# A nanobody against the Empedobacter head decoration protein

The starting design is a nanobody that rests its three binding loops (CDRs) and part of its framework against strands and loops of the head decoration protein from Empedobacter.

Target: MAFVDLTKNTSNPTNGKDQVVIKKRIAFLDGGRSLDVTGVTEKALYAGHIIVKDTTTGEFKPVTVSGENFEAAAEGTVIVGILADSIFTDKAFASILVAAVINEKAMPYKLPEAVKTALKTACPSIILD

Starting design: QVQLQESGGGLVQAGGSLRLSCAASGTSFRILLWGWYRQAPGKEREFVATIIEDGDTYYADSVKGRFTISRDNAKNTVYLQMNSLKPEDTAVYYCAVFVSPLPRPSRNSYYWGQGTQVTVSS

Folding the sequences together gives this model.
């Protein structure tokens, strides 16, 4: 008999900011993607987090962070979009925006100029407002 | 496939105005957003303005209050009205569209025009 585990919370984590971060949800990467969260110590990833793809393995990962800042995408990865909804890292299934209007000041981390330039280059349809 | 043709660029004196047009042609498609971008020599391409399918508009801070994006859906055309032009507005201006259905990241759902030169003399 398959036993349904009803102890899992099906709601997303929220700090009340998902709607503040994402002003317009225009287009998503088709389907969802499981994220490789190896090395992520936080319990949750929040809407507005930059998502990269490993060009060798094809795995999707949150971009790394340092202090208050997003880091540059690691060598061998490419920026693909923005996390649409906050998720718990123990079940990191992501909806990824590839076209959106984003409130930059409400993003979970700051964008250093090099990272902001890389994001705009990789994702011209992600508009920072 | 979508093809984009920009027009309306040229040489104008500071304080002047230009109106850029971009016409989309090709097979049937649904345009989710139109964008204007520009690239000055030796600089990265930068966002200028966008109009979303629902009609909302967004602008780079450097152009707010001077530039206006609009569209004519019947003509599949977007416009950029550029007023109070400054020498720092000198760039190649590119039109772009994002279309449905959205392909995977390895597929091109974003189409660019060839660009039109805008030169603002002091």
């Amino acid at each position: 008999m398959a036993f349904v585990d009803l102890t899992k919370n099906t709601s997303n984590p929220t700090n009340g900011k998902d709607q503040v971060v994402i002003k317009k949800r225009i287009a998503f990467l088709d389907g969802g993607r499981s994220l490789d969260v190896t090395g992520v110590t936080e319990k949750a990833l929040y809407a507005g987090h930059i998502i990269v793809k490993d060009t060798t393995t094809g795995e999707f990962k949150p971009v790394t962070v340092s202090g208050e800042n997003f880091e540059a995408a690691a060598e061998g990865t490419v920026i693909v979009g923005i996390l649409a909804d906050s998720i718990f890292t123990d079940k990191a299934f992501a909806s990824i925006l590839v076209a959106a209007v984003i409130n930059e000041k409400a993003m979970p981390y700051k964008l250093p100029e090099a990272v902001k330039t890389a994001l705009k280059t990789a994702c011209p349809s992600i508009i920072l407002d | 496939q979508v093809q984009l043709q920009e027009s309306g660029g040229g040489l104008v004196q500071a304080g002047g105005s230009l109106r850029l047009s971009c016409a989309a042609s090709g097979t049937s498609f649904r345009i989710l957003l139109w964008g204007w971008y520009r690239q000055a020599p030796g600089k990265e391409r930068e966002f200028v303005a966008t109009i979303i399918e629902d009609g909302d508009t967004y602008y780079a801070d450097s152009v707010k209050g001077r530039f206006t994006i609009s569209r004519d859906n019947a003509k599949n055309t977007v416009y950029l009205q550029m007023n109070s032009l400054k020498p720092e507005d000198t760039a190649v201006y590119y039109c772009a569209v994002f279309v449905s259905p959205l392909p995977r990241p390895s597929r091109n759902s974003y189409y660019w025009g060839q660009g039109t030169q805008v030169t603002v003399s002091s």

Numbering is sequential along each chain, and residues are the binder's unless marked as the target's. In CDR2, D54 and D56 form salt bridges with target K24, while Y58 lies against target K24, V101 and D129. L32 and I52 meet target I26, and F98 touches target A27, A99 and S125. Y37, Y110 and W112 gather around target P124.

All structures and outcomes here are computed, not measured. Each variant is made from the best design so far and compared with it.

## P to D at position 101, Y to L at position 110

Are these edits a help, a hindrance or neither? A predicted help, and both carry forward. L110 keeps the tyrosine's contact with target P124 but leaves target S125, suggesting that a smaller hydrophobe suffices beside the proline. Position 101 makes no lasting contact either way, and neither edit can take sole credit.

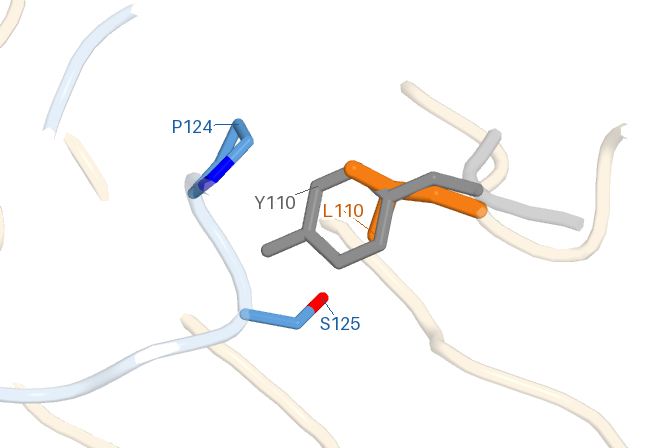
Y to L at position 110, with the old side chain gray, the new one orange, and target P124 and S125 blue. Each close-up shows one of several predicted models, with close polar atoms joined by dashes; the text follows the consensus of the predictions, so the two can differ.

## I to L at position 52, P to A at position 103

Does this pair improve binding, or is it a liability? Neither; it is predicted to be neutral and is not kept. L52 reaches target K24 as well as I26, and S106 gains a hydrogen bond to target D30, without evident benefit. Position 103 stays off the interface.

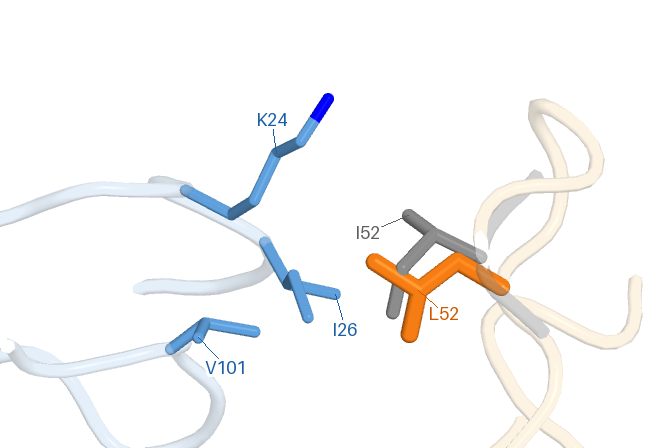
I to L at position 52, with target K24, I26 and V101.

## L to W at position 32, D to W at position 56, Y to V at position 58

Is binding impaired? Yes, predicted binding is greatly impaired. W56 cannot form the salt bridge to target K24, V58 no longer reaches that lysine, and W32 only grazes target I26. A weaker hold on the lysine is a plausible cause.

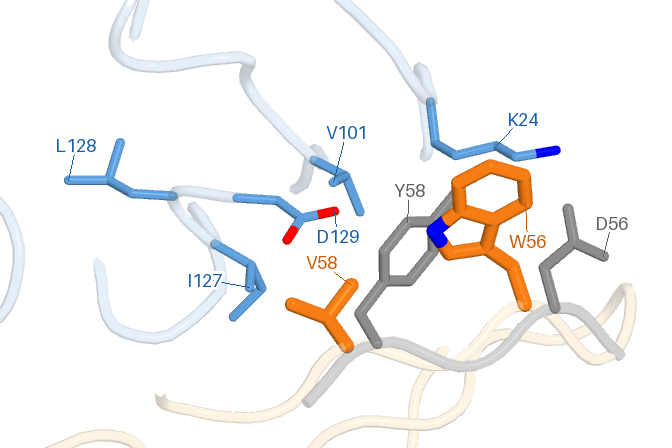
Y to V at position 58 and D to W at position 56, with target K24, V101, I127 and D129.

## D to Q at position 54, Y to E at position 59, L to K at position 110

Is this variant an improvement? No, it is a large predicted step backward. Neutral Q54 loses the salt bridge to target K24, and E59 loses a faint contact with target D129. K110 adds a hydrogen bond to target S125, apparently too little to compensate.

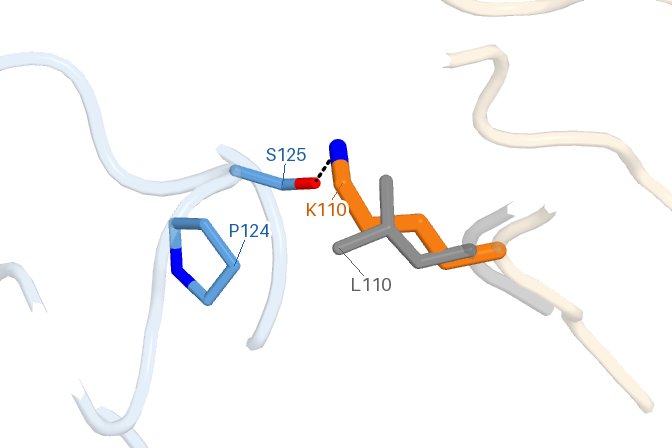
L to K at position 110, with target P124 and S125.

## Y to L at position 58, P to D at position 105, L to I at position 110

True or false: this variant binds less tightly. True, far less tightly in the prediction. I110 still meets target P124, but L58 loses target K24. D105 now brushes target D30, where like charges may repel.

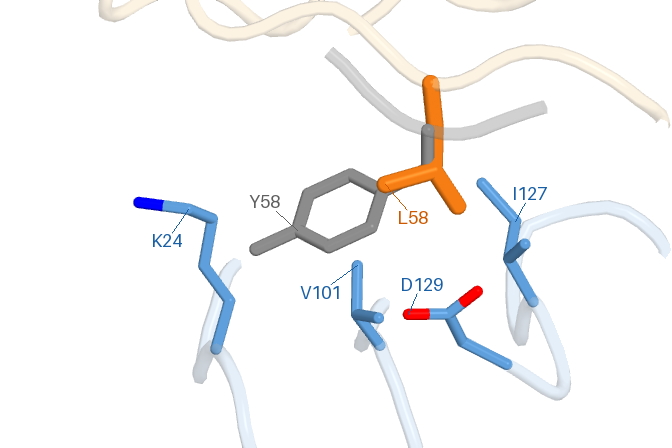
Y to L at position 58, with target K24, V101, I127 and D129.

## I to L at position 52, F to L at position 98, N to T at position 108

What is your verdict: help, hindrance or neither? A help to predicted binding, and all three edits carry forward. L98 only skims the surface that phenylalanine covers, while T108 gains contact with target A27, L33 with target I26, and L52 with target K24. Since L52 also appears in a neutral variant, the other edits may matter more, though none is isolated.

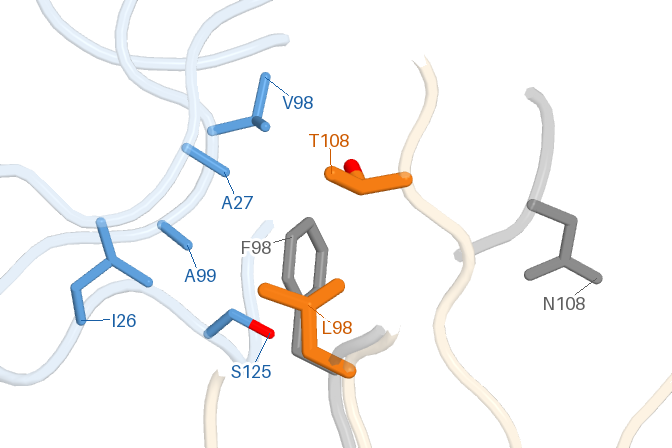
F to L at position 98 and N to T at position 108, with target I26, A27, A99 and S125.

## L to E at position 33, D to Q at position 56, L to V at position 98

Are these edits an improvement or a liability? A serious predicted liability. E33 puts a charge against hydrophobic target I26, and Q56 trades the salt bridge with target K24 for a hydrogen bond. Either could outweigh V98 settling against target A99.

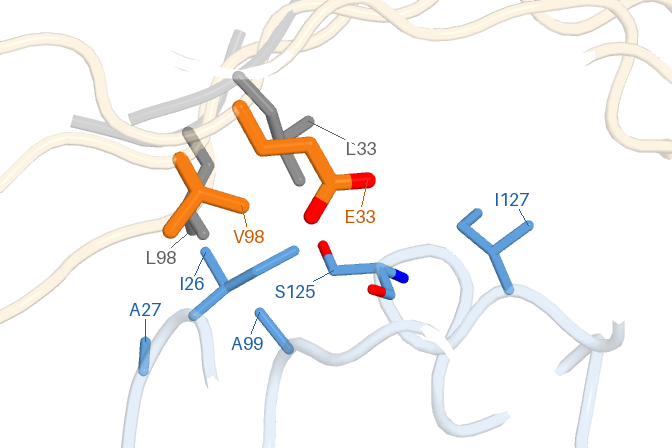
L to E at position 33 and L to V at position 98, with target I26, A99 and S125.

## T to Y at position 50, T to V at position 108

Does binding suffer? Yes, it is predicted to weaken. V108 keeps target A27, and Y50 meets target I127 and hydrogen-bonds to the backbone of target P124. However, F47 loses target I127, and D56 and Y58 stop packing against target K24, suggesting that the large ring disturbs its neighbours.

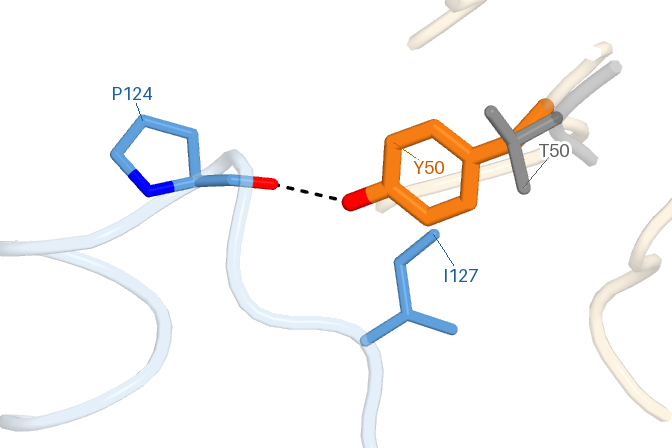
T to Y at position 50, with target P124 and I127.

## L to V at position 52, L to K at position 98

Does this variant beat the best design so far? No, predicted binding falls far behind. Shorter V52 keeps target I26 but loses target K24. K98 rests on target S125, bringing a charge to a largely nonpolar patch that probably accommodates it poorly.

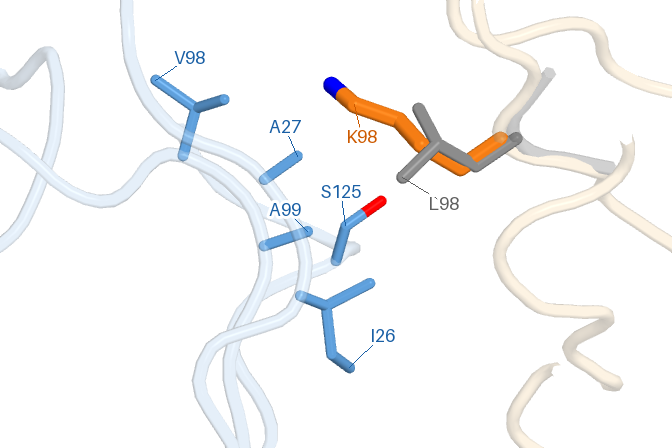
L to K at position 98, with target I26, A27, A99 and S125.

## Y to F at position 58, L to Y at position 110

True or false: these edits loosen binding. True, by a wide predicted margin. F58 gains target I127 but loses target K24, hinting that the tyrosine hydroxyl helps position the ring. Y110 touches target P124 as leucine does, so contacts do not reveal its share.

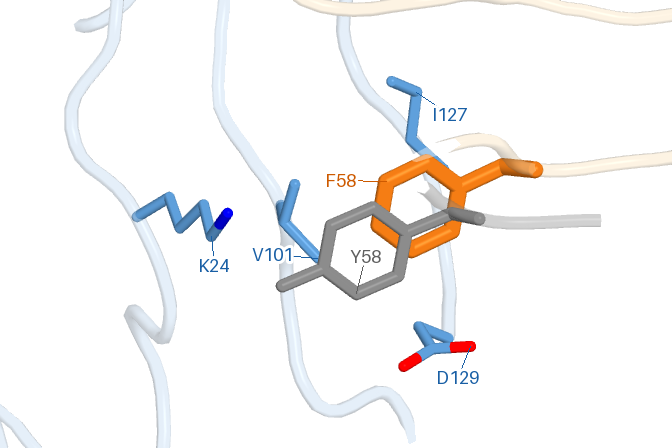
Y to F at position 58, with target K24, V101, I127 and D129.

## D to A at position 56, Y to H at position 58

Would you call this pair a help, a hindrance or neither? A major predicted hindrance. H58 hydrogen-bonds to target D129, but both positions let go of target K24, probably the more valuable partner.

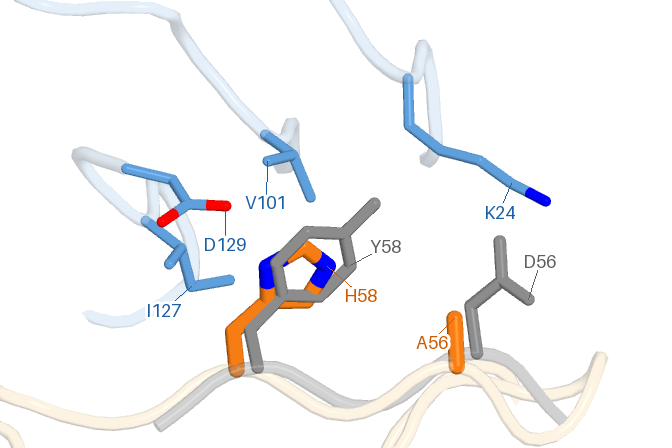
Y to H at position 58 and D to A at position 56, with target K24, V101, I127 and D129.

## D to Y at position 56, L to T at position 98

Do these edits improve binding or undermine it? They sharply undermine computed binding. Y56 touches target K24 without pairing with its charge, and Y58 loses that lysine. A hydrogen bond from T98 to target S125 seems a poor exchange.

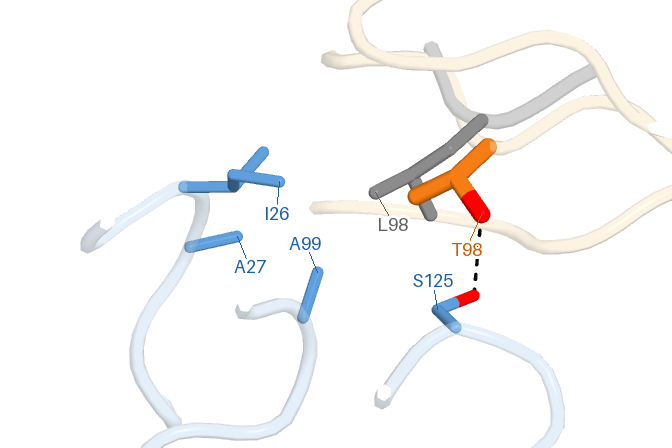
L to T at position 98, with target I26, A27, A99 and S125.

## D to E at position 54, L to R at position 110

Is binding impaired by this pair? Yes, modelled binding is impaired. E54 preserves the salt bridge to target K24, and R110 keeps target P124 while hydrogen-bonding to target S125. D56 no longer packs against the lysine, so geometry may matter alongside charge.

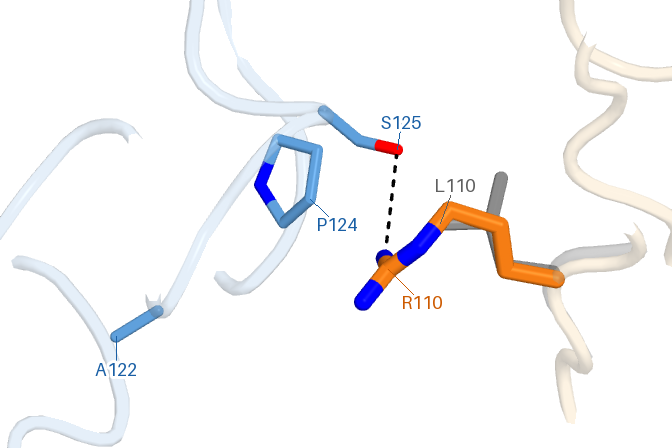
L to R at position 110, with target A122, P124 and S125.

## T to I at position 50, L to F at position 52

Is this variant a step forward? No, it is a predicted step backward. I50 sits more firmly on target I127 and F52 adds target V101, but L33 loses target I26. Crowding is a possible explanation.

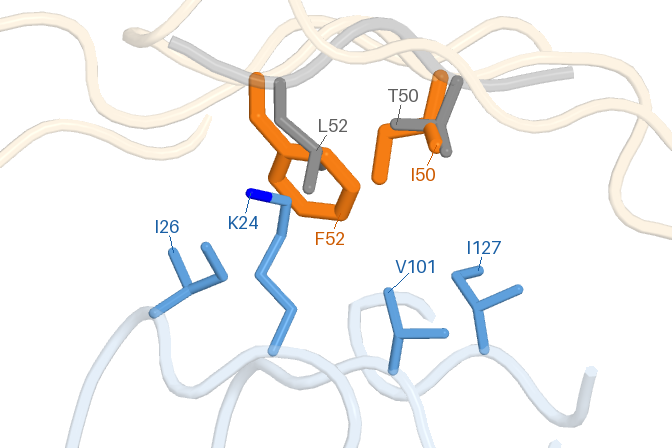
L to F at position 52 and T to I at position 50, with target K24, I26, V101 and I127.

## T to M at position 50, D to Y at position 56, L to T at position 98

True or false: this variant holds the target more weakly. True, predicted binding is much weaker. M50 reaches target I26 and I127, while T98 makes only glancing contacts. Positions 56 and 58 both lose target K24, a loss the methionine apparently cannot offset.

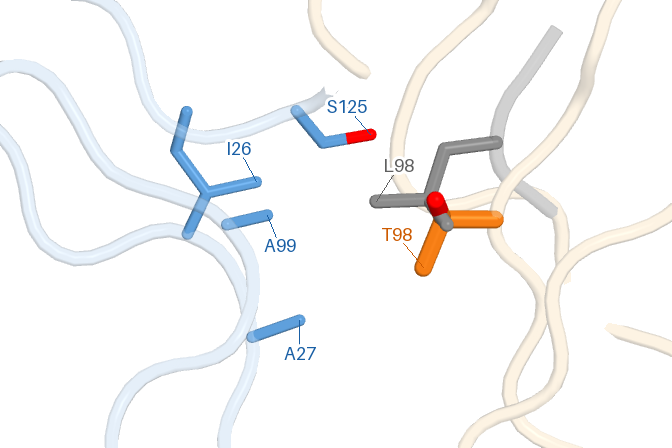
L to T at position 98, with target I26, A27, A99 and S125.

## T to G at position 108, L to Y at position 110

Do these edits help, hinder or do neither? They greatly hinder predicted binding. G108 has no side chain to cover target A27, and Y110 shifts from target P124 to S125. Although R104 gains a salt bridge to target D30, D56 and Y58 lose packing against target K24, which may cost more.

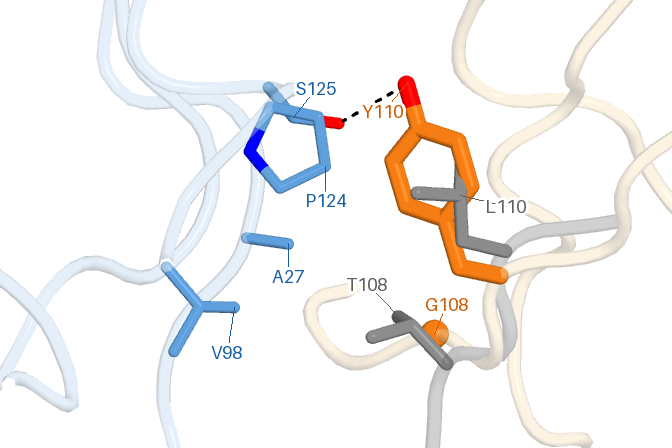
L to Y at position 110 and T to G at position 108, with target A27, P124 and S125.

## L to T at position 52, D to S at position 56, T to Y at position 108

Is this combination an asset or a liability? A large predicted liability. Y108 keeps target A27, but T52 loses target I26 and S56 gives up the salt bridge to target K24. Those two losses are the likelier causes.

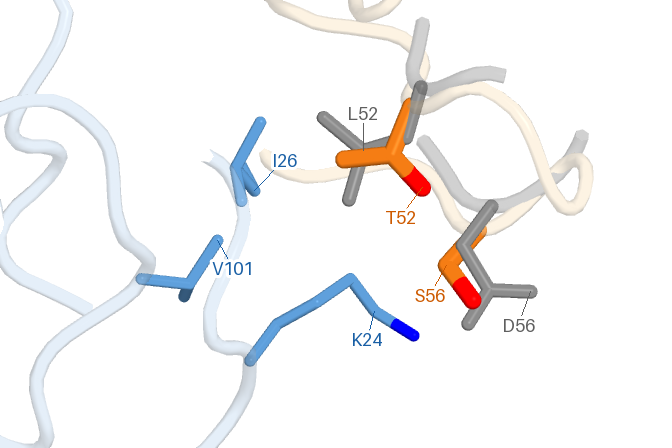
L to T at position 52 and D to S at position 56, with target K24, I26 and V101.

## The final design

The best design overall carries L52, L98, D101, T108 and L110. It is predicted to bind far better than the start, with a confidently modelled interface.

Final design: QVQLQESGGGLVQAGGSLRLSCAASGTSFRILLWGWYRQAPGKEREFVATILEDGDTYYADSVKGRFTISRDNAKNTVYLQMNSLKPEDTAVYYCAVLVSDLPRPSRTSLYWGQGTQVTVSS

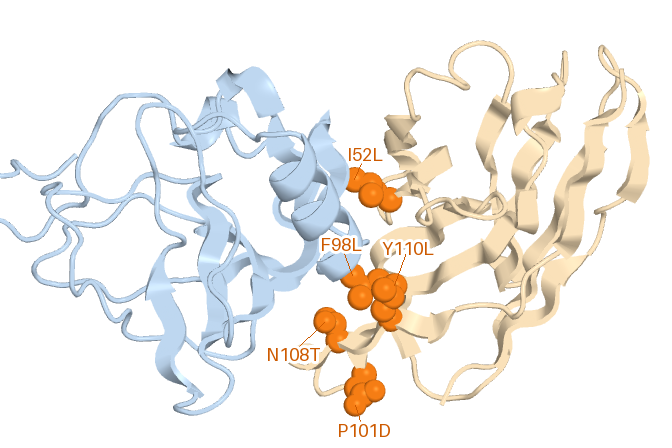
The final complex, with the target pale blue, the binder pale orange and the changed side chains as orange spheres.

## What this target wants

The predictions favor surrounding target K24 with two short acids, D54 and D56, and the tyrosine Y58. Every variant replacing one of them fares worse, though always alongside other edits.

Elsewhere they favor moderately sized, uncharged side chains: L33 and L52 on target I26, T108 on target A27, L110 on target P124, a lightly touching leucine at 98 and a small threonine at 50. The framework aromatics, never edited here, complete the interface, with Y37 and W112 on target P124 and F47 on target I127.

The predictions argue against extra bulk at 50 and 52, charges at 33, 98 and 110, and new hydrogen bonds gained at the expense of the hold on target K24.